The target is a DUF2007 domain-containing protein from Gammaproteobacteria.

Target sequence: MRRVFSSNDVTETALVRDALVRNGIDVTIQNEHSGHSAVPAFRPPAEIWIRHDHDHDNARRIVGETIAALSTDALPPTWVCSICREENPQSFEACWNCGRDKPGGGRH

Starting antibody Fv, numbered sequentially along each chain: VH: EVQLVQSGAEVKKPGASVKVSCKASGFTFTDYNIHWVRQRPGQGLEWIGWINAGNGQTMFDPKFQGKARITVDASISTAYLELSRLRSDDTAVYYCSRQNNDYWGQGTLVTVSS VL: AVVMTQTPLSLPVTLGQPASISCKSSQSVLAINLYDELNWFQQRPGQSPKRLIYLGDFRSSGVPDRFSGSGSGTDFTLKISRVEAEDLGVYYCWQRLHYPYTFGQGTKLEIK

Backbone model:
Amino acid sequence: MRRVFSSNDVTETALVRDALVRNGIDVTIQNEHSGHSAVPAFRPPAEIWIRHDHDHDNARRIVGETIAALSTDALPPTWVCSICREENPQSFEACWNCGRDKPGGGRH
Amino acid sequence: EVQLVQSGAEVKKPGASVKVSCKASGFTFTDYNIHWVRQRPGQGLEWIGWINAGNGQTMFDPKFQGKARITVDASISTAYLELSRLRSDDTAVYYCSRQNNDYWGQGTLVTVSS
Amino acid sequence: AVVMTQTPLSLPVTLGQPASISCKSSQSVLAINLYDELNWFQQRPGQSPKRLIYLGDFRSSGVPDRFSGSGSGTDFTLKISRVEAEDLGVYYCWQRLHYPYTFGQGTKLEIK
Repeated sequence: MRRVFSSNDVTETALVRDALVRNGIDVTIQNEHSGHSAVPAFRPPAEIWIRHDHDHDNARRIVGETIAALSTDALPPTWVCSICREENPQSFEACWNCGRDKPGGGRH
Repeated sequence: EVQLVQSGAEVKKPGASVKVSCKASGFTFTDYNIHWVRQRPGQGLEWIGWINAGNGQTMFDPKFQGKARITVDASISTAYLELSRLRSDDTAVYYCSRQNNDYWGQGTLVTVSS
Repeated sequence: AVVMTQTPLSLPVTLGQPASISCKSSQSVLAINLYDELNWFQQRPGQSPKRLIYLGDFRSSGVPDRFSGSGSGTDFTLKISRVEAEDLGVYYCWQRLHYPYTFGQGTKLEIK
């Protein structure tokens, strides 16, 4: 068996798995339920494995096309205040130290 | 057919501001991020930042933080790049592109000269 | 910021001959999903950039099969198996894994 995809995003993992299955690729998923952990920073990512090595090139093509169609730009887990350089969780809309607004906090 | 159509060339004096538009068609605008890229004369490409057209969230290269502002008007499927306190080294072609850069606008030349 | 170093910066070619462009990143651009966040763009004179390759080696729709990408992690190569006149222009690699997103300096493909 060979690993062809890994993700911490349950929705992304499901979309990739469904694309592989629709194309007749025999797959297994490891860590499938890890996204239900109360401590997300310590959970392992879900992994999609193909059962048959001869499917690898086709599976890789399908996964790559699926990822490209999703076209996401990731957000960093933290942001750094431009005024005081303190690191802030993404859930903070203002710097915890000096109160400056989060960069690019746009429309709510 | 996916299209990104940008506003026309601008000539500005140092210290002024400029607002470049990028009108999208042929796709669901609010499902995508829109990116802005700079190319100074005879030089390479530089990523400025992106905006999520659905929720207005932005991300920037730190060197453009405070210089550039990116906004959207979803009702007319248009993204904007605003540059403030223009200097002569802000003279460049500014491109918009759809996320993962599969489609690009035609570019907008902004010239800053005294 | 991740530095993307292209070599050569100028590549004189004979039409019909192969061409090869290197891109090295200062940090790995292999994402946790096992795919490299590395694109190649072509910019013909006076035109907007056009995406040729995404995820390191996936050819964009409508791109001729004489273009191929290879490599992973930090070392990438764009190859043109037989250069045609329409291939002249500047080629850029670009990473979208680490903020800020960064381009290579560009490689100008020109006639010997």

Nothing here is measured in a lab: the structures and the effects on binding are all computed predictions.

Trial 1. Should light-chain Tyr54→Asn be considered a gain-of-binding variant?

Result: No, it is predicted to lose binding. This framework tyrosine, just before CDR-L2, rests against Ala68 in a target helix, while asparagine hardly reaches it. A short polar side chain probably covers the alanine's methyl group less well than a broad ring. The starting design remains the incumbent.

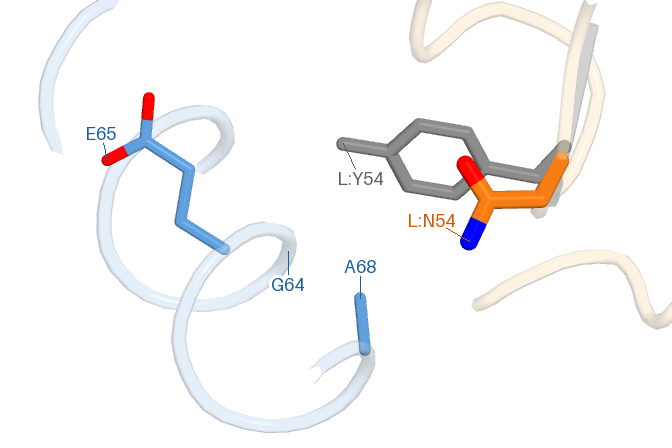
Light-chain Tyr54→Asn, with the old side chain in gray, the new one in orange, and target Gly64, Glu65 and Ala68 in blue. Each close-up shows one of several predicted models, with close polar atoms joined by dashes; the discussion ignores those that don't recur across predictions.

Trial 2. Is binding to the target preserved in the heavy-chain Gln99→Leu variant?

Result: Preserved and improved, by prediction. In CDR-H3, glutamine lies against target Ser71 and hydrogen-bonds to its backbone, whereas leucine makes no lasting contact with the target. Heavy-chain Gln57 also loses touch with target Leu75, but heavy-chain Asn100 gains a hydrogen bond to target Asp73. The benefit may therefore be indirect, with the loop settling so that a neighbor can reach the aspartate. This variant becomes the incumbent.

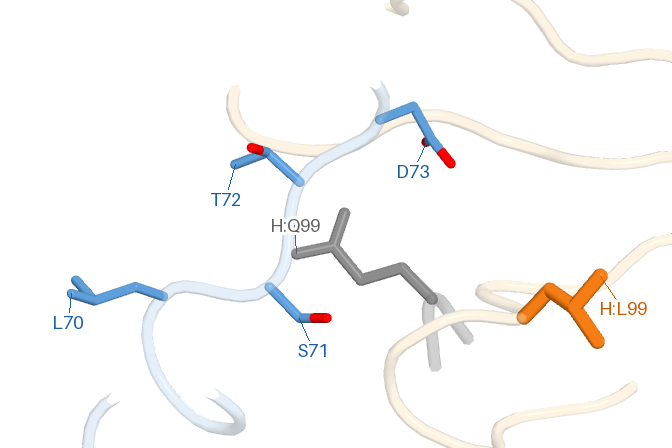
Heavy-chain Gln99→Leu beside target Leu70, Ser71, Thr72 and Asp73.

Trial 3. What does light-chain Tyr35→Ser do to binding?

Result: It greatly weakens predicted binding. This CDR-L1 tyrosine hydrogen-bonds to the backbone of target Val4 and nestles against Arg60, Val63 and Ile67, spanning a target strand and helix. The variant cannot be placed reliably on the target, so its contacts are unknown, but serine is presumably too small to fill that space. The incumbent stays.

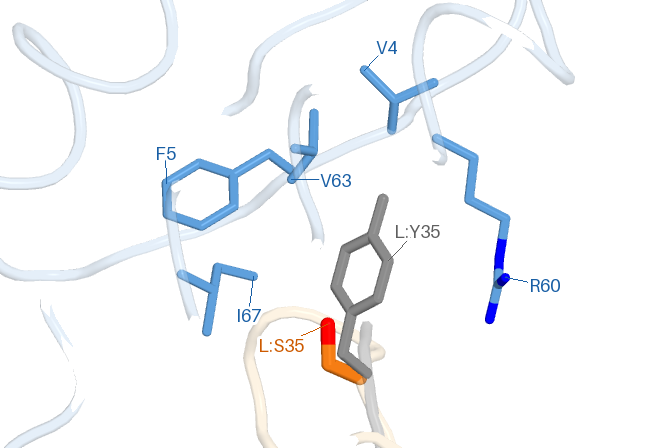
Light-chain Tyr35→Ser laid onto the earlier design's pose, with target Val4, Arg60, Val63 and Ile67.

Trial 4. Does light-chain Leu34→Ile/Asp57→Glu count as a gain-of-binding variant?

Result: No, the predicted effect is about neutral. Isoleucine in CDR-L1 covers target Arg3, Val4 and Phe5 as leucine does, and glutamate in CDR-L2 keeps the salt bridge to target Arg60. The binder shifts on the target, yet each replacement conserves its chemistry and its partners, which may be why little changes. Neither is carried forward.

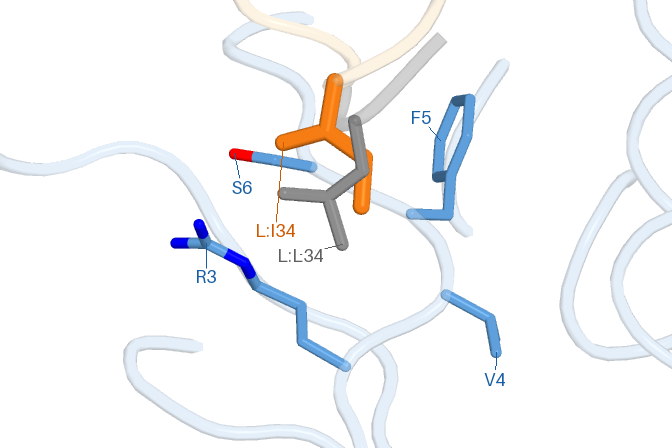
Light-chain Leu34→Ile beside target Arg3, Val4, Phe5 and Ser6.

Trial 5. Is binding preserved with light-chain Asn33→Ser/Asp57→Gln?

Result: Yes, and it is predicted to improve. Serine in CDR-L1 keeps asparagine's contact with target Phe5 and adds a backbone-to-backbone hydrogen bond with target Ser6. Glutamine gives up the salt bridge to target Arg60 and only grazes that residue, so the bridge appears dispensable. The smaller serine may let the backbones approach, though the trial cannot assign credit to either replacement. Both join heavy-chain Leu99 in the new incumbent.

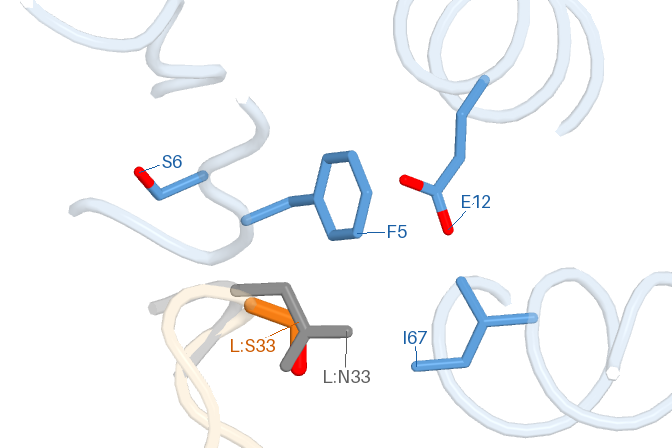
Light-chain Asn33→Ser beside target Phe5, Ser6, Glu12 and Ile67.

Trial 6. What does light-chain Tyr35→Met/Gln57→Tyr do to binding?

Result: It sharply weakens modelled binding. Methionine still meets target Arg60 and Val63 but lacks the Ile67 contact and the hydrogen bond to Val4. The new tyrosine at 57 finds no steady partner, where glutamine grazed Arg60, and light-chain Ser33 loses its bond to target Ser6. A flexible chain may be a poor substitute for the ring at 35, although either replacement could contribute. The incumbent stands.

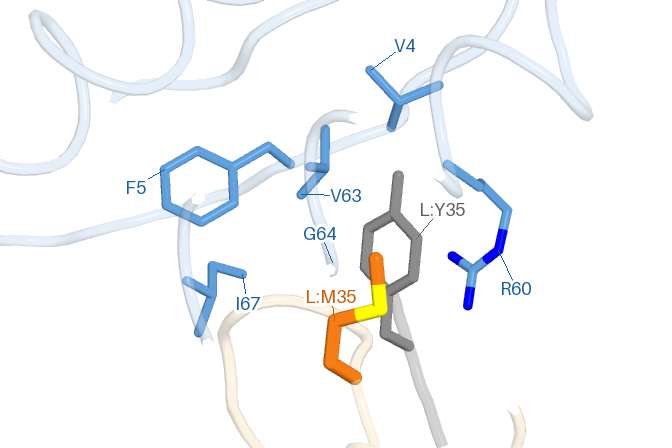
Light-chain Tyr35→Met among target Val4, Arg60, Val63 and Ile67.

Trial 7. Should heavy-chain Asn33→Asp/light-chain Phe58→Leu be considered a gain-of-binding variant?

Result: No, a large loss of binding is predicted. In the incumbent, the CDR-H1 asparagine hydrogen-bonds to target Asp73, and the CDR-L2 phenylalanine lies across target Arg60, Arg61 and Gly64. The variant gives no trustworthy bound structure. Aspartate would plausibly repel Asp73, and leucine may cover the helix less well, but these effects cannot be separated. Both replacements are dropped.

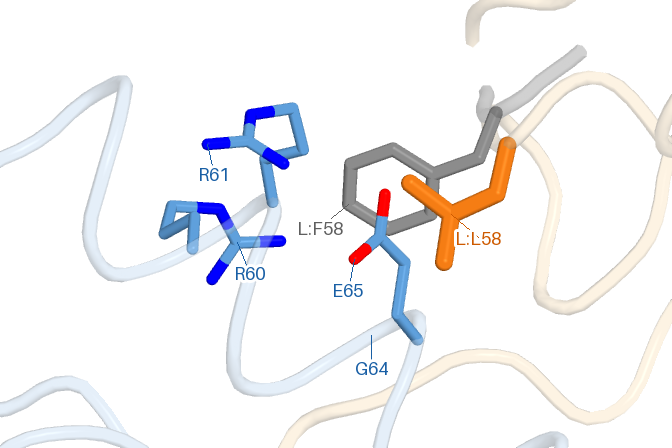
Light-chain Phe58→Leu laid onto the earlier design's pose, with target Arg60, Arg61, Gly64 and Glu65.

Trial 8. Is binding preserved in the light-chain Tyr35→Phe/Tyr99→Trp variant?

Result: Yes, predicted binding is essentially preserved. Phenylalanine loses the hydrogen bond to target Val4 but keeps Arg60, Val63 and Ile67 and adds Gly64. In CDR-L3, tryptophan trades a hydrogen bond to the backbone of target Ala74 for contact with Pro76. Light-chain Ser33 loses its bond to target Ser6, and light-chain Phe58 leaves target Gly64. The ring at 35 seems to matter more than its hydroxyl, unless the tryptophan is offsetting a loss. The incumbent is unchanged.

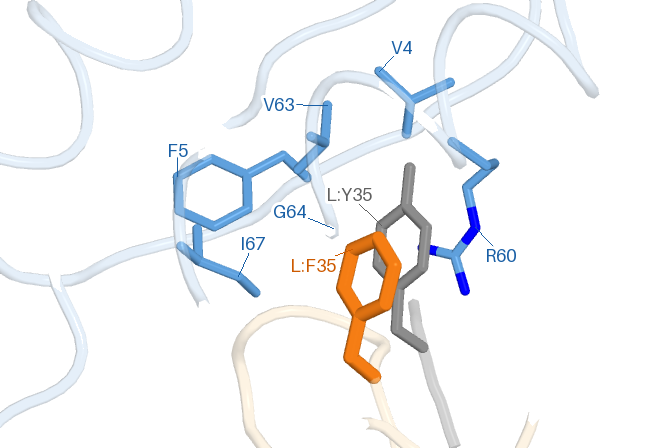
Light-chain Tyr35→Phe among target Val4, Arg60, Val63, Gly64 and Ile67.

Trial 9. What does light-chain Tyr101→Met do to binding?

Result: It is expected to weaken binding. This CDR-L3 tyrosine both presses against target Asp73 and hydrogen-bonds to it, while methionine keeps only the packing. Heavy-chain Asp31 and Tyr32 gain contacts with target Ser71, and heavy-chain Asn33 now also packs against Asp73, but light-chain Ser33 loses its bond to target Ser6. The new contacts apparently do not make up for the lost hydrogen bonds. The incumbent keeps its tyrosine.

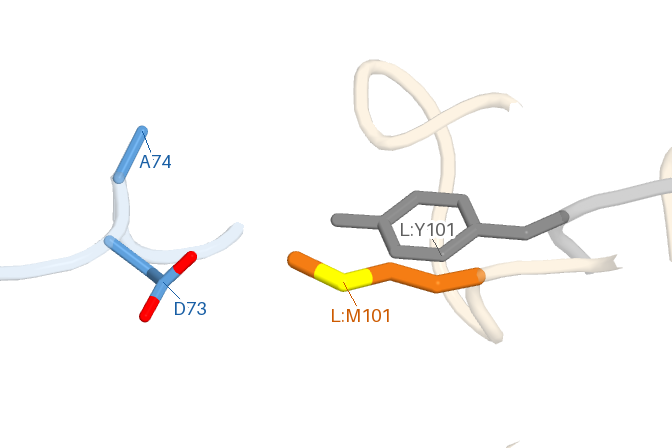
Light-chain Tyr101→Met beside target Asp73 and Ala74.

Trial 10. Is light-chain Tyr101→Asn a gain-of-binding variant?

Result: No, it loses binding in the prediction. Asparagine can donate a hydrogen bond, but here it misses target Asp73 and merely brushes Ala74. Light-chain Arg96 loses its salt bridge to Asp73, and light-chain Tyr99 exchanges its bond to Ala74 for contact with target Leu75. Together with the methionine trial, this suggests that the position needs both reach and a donor group. The incumbent stays.

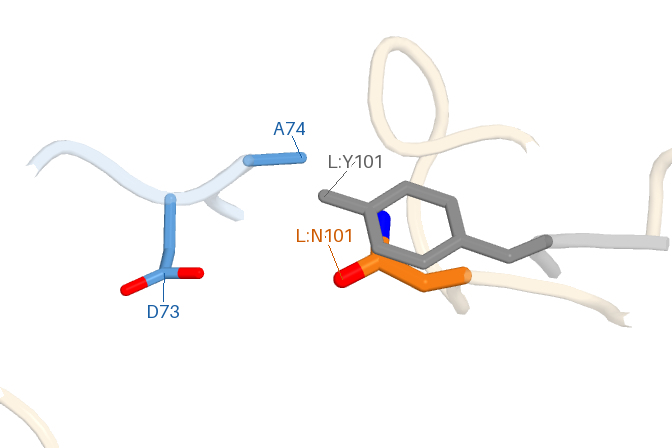
Light-chain Tyr101→Asn beside target Asp73 and Ala74.

Trial 11. Is binding preserved with light-chain Ser33→Asn/Leu34→Gly?

Result: No, computed binding is reduced. Asparagine still touches target Phe5 but lacks serine's backbone bond to Ser6. Glycine forms a backbone hydrogen bond to target Arg60 but gives up leucine's coverage of Arg3, Val4 and Phe5. Nearby, light-chain Ile32 gains a backbone bond to target Ser6 and leaves target Pro45. Lost packing and a looser loop are plausible causes, though the return to asparagine may also count. Neither replacement is kept.

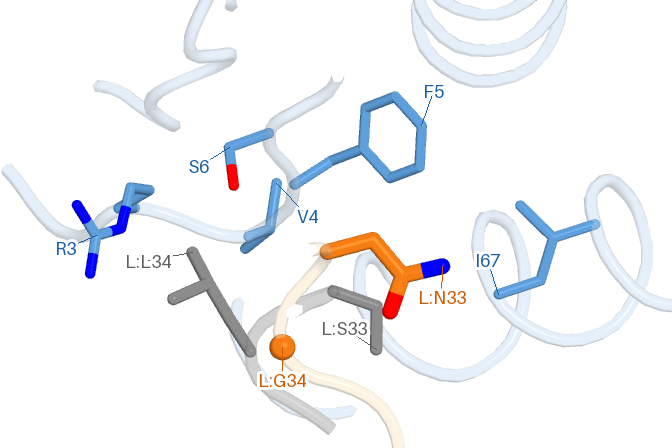
Light-chain Ser33→Asn/Leu34→Gly beside target Arg3, Val4, Phe5 and Ser6.

Trial 12. What does heavy-chain Asn101→Pro/light-chain Ser33→Asn do to binding?

Result: It weakens predicted binding. The CDR-H3 asparagine only skims target Ala68, and proline has no stable contact. Light-chain Asn33 again keeps target Phe5 without the Ser6 bond, and light-chain Ile32 leaves target Pro45. Heavy-chain Asn100 also loses its hydrogen bond to target Asp73, perhaps because the adjacent proline constrains the backbone. Either loop could account for the decline, and the incumbent stands.

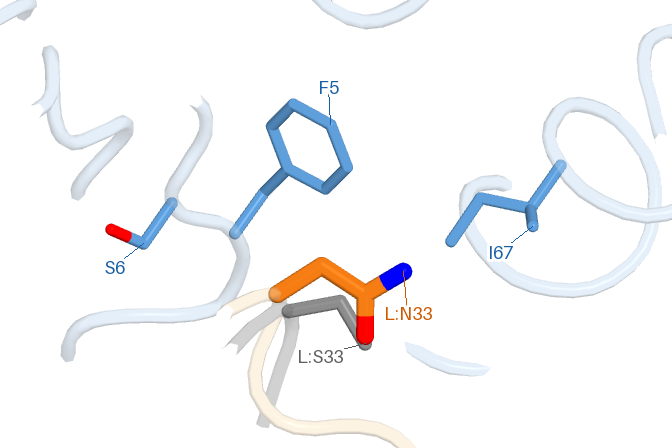
Light-chain Ser33→Asn beside target Phe5, Ser6 and Ile67.

Trial 13. Should light-chain Leu34→Lys/Phe58→Ile be considered a gain-of-binding variant?

Result: No, predicted binding falls steeply. No dependable placement emerges, so only the old contacts offer clues. Lysine would bring a positive charge to where leucine covers target Arg3, Val4 and Phe5. Isoleucine would put a branched side chain where a flat ring lies over target Arg60, Arg61 and Gly64. Either could be harmful, and neither is carried forward.

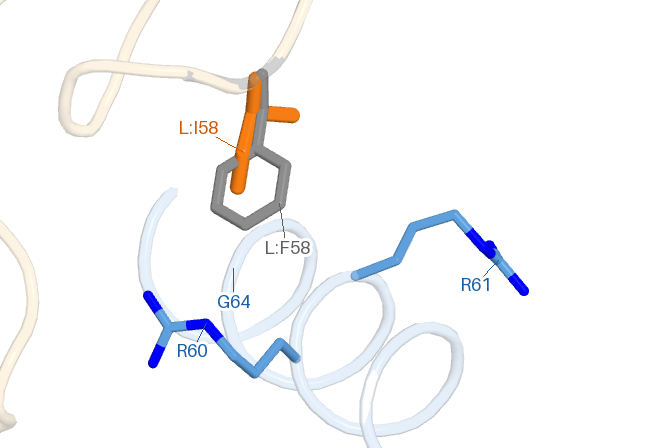
Light-chain Phe58→Ile laid onto the earlier design's pose, with target Arg60, Arg61 and Gly64.

Trial 14. Is binding preserved in the heavy-chain Asn33→Arg variant?

Result: No, it is predicted to be greatly reduced. Where asparagine hydrogen-bonds to target Asp73, arginine lies against that residue, bonds to it backbone to backbone, and adds a hydrogen bond to target Thr78 and a salt bridge to Glu87. But the binder shifts: heavy-chain Trp50 leaves Asp73, heavy-chain Met59 leaves target Pro76, and light-chain Arg96 loses its bond to the backbone of target Thr72. The long side chain seems to gain its partners at the expense of the surrounding fit. The incumbent stays.

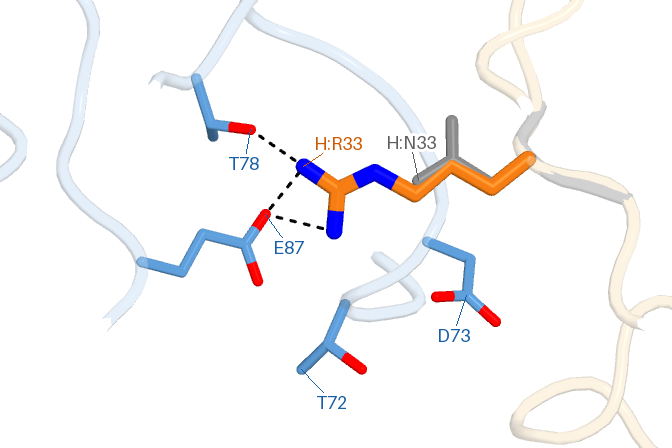
Heavy-chain Asn33→Arg, with the old binder laid onto the new pose, beside target Thr72, Asp73, Thr78 and Glu87.

Trial 15. What does light-chain Tyr35→Trp do to binding?

Result: It severely weakens modelled binding. Tryptophan keeps target Arg60, Val63 and Ile67, adds Gly64 and loses the Val4 hydrogen bond. Phenylalanine does the same in a neutral variant, so these contacts do not explain the size of the drop. Light-chain Phe58 also loses touch with target Arg60, suggesting that the larger ring may crowd the site. The replacement is dropped.

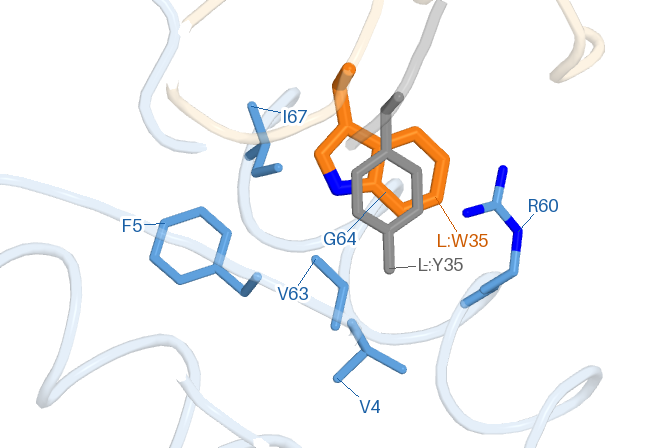
Light-chain Tyr35→Trp among target Val4, Arg60, Val63, Gly64 and Ile67.

The best design overall is the incumbent from trial 5, carrying heavy-chain Gln99→Leu and light-chain Asn33→Ser/Asp57→Gln. It is predicted to bind far better than the starting design, and its interface is modelled with confidence.

Final sequence: VH: EVQLVQSGAEVKKPGASVKVSCKASGFTFTDYNIHWVRQRPGQGLEWIGWINAGNGQTMFDPKFQGKARITVDASISTAYLELSRLRSDDTAVYYCSRLNNDYWGQGTLVTVSS VL: AVVMTQTPLSLPVTLGQPASISCKSSQSVLAISLYDELNWFQQRPGQSPKRLIYLGQFRSSGVPDRFSGSGSGTDFTLKISRVEAEDLGVYYCWQRLHYPYTFGQGTKLEIK

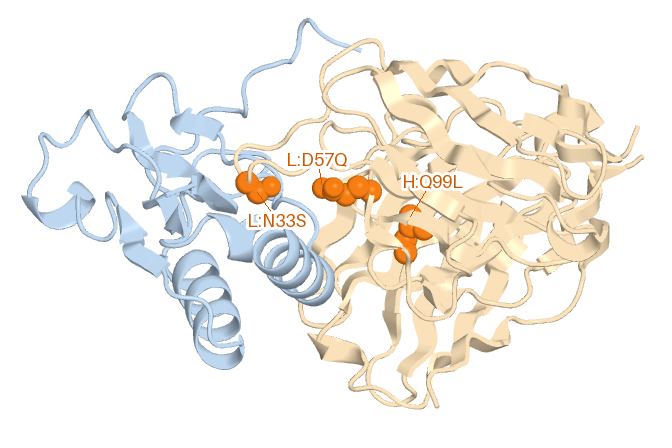
The final complex, with the target in pale blue, the binder in pale orange, and the side chains that differ from the start as orange spheres.

What, then, does this target want from a binder? Around target Asp73, the predictions favor hydrogen-bond donors of suitable length: heavy-chain Asn33, His35 and Asn100 and light-chain Tyr101, with a salt bridge from light-chain Arg96. Heavy-chain Trp50 and Met59 cover nearby target Pro76. Leucine is favored over glutamine at heavy-chain 99, apparently for its effect on the loop.

Along the target's Arg3 to Ser6 strand and Arg60 to Ala68 helix, they favor close packing by the light chain. Position 35 suits a single aromatic ring, tyrosine or possibly phenylalanine, and Tyr54 is preferred to asparagine. Paired replacements suggest, less firmly, a branched hydrophobic residue at 34, a flat ring at 58 and a small serine at 33, with no need for an acid at 57.

The predictions argue against shrinking or enlarging the ring at light-chain 35, removing the reach or donor group of light-chain Tyr101, and placing arginine at heavy-chain 33, however attractive its new contacts look. On the evidence of pairs alone, they also disfavor aspartate at heavy-chain 33, proline at heavy-chain 101, glycine or lysine at light-chain 34, methionine at light-chain 35, and aliphatic side chains at light-chain 58.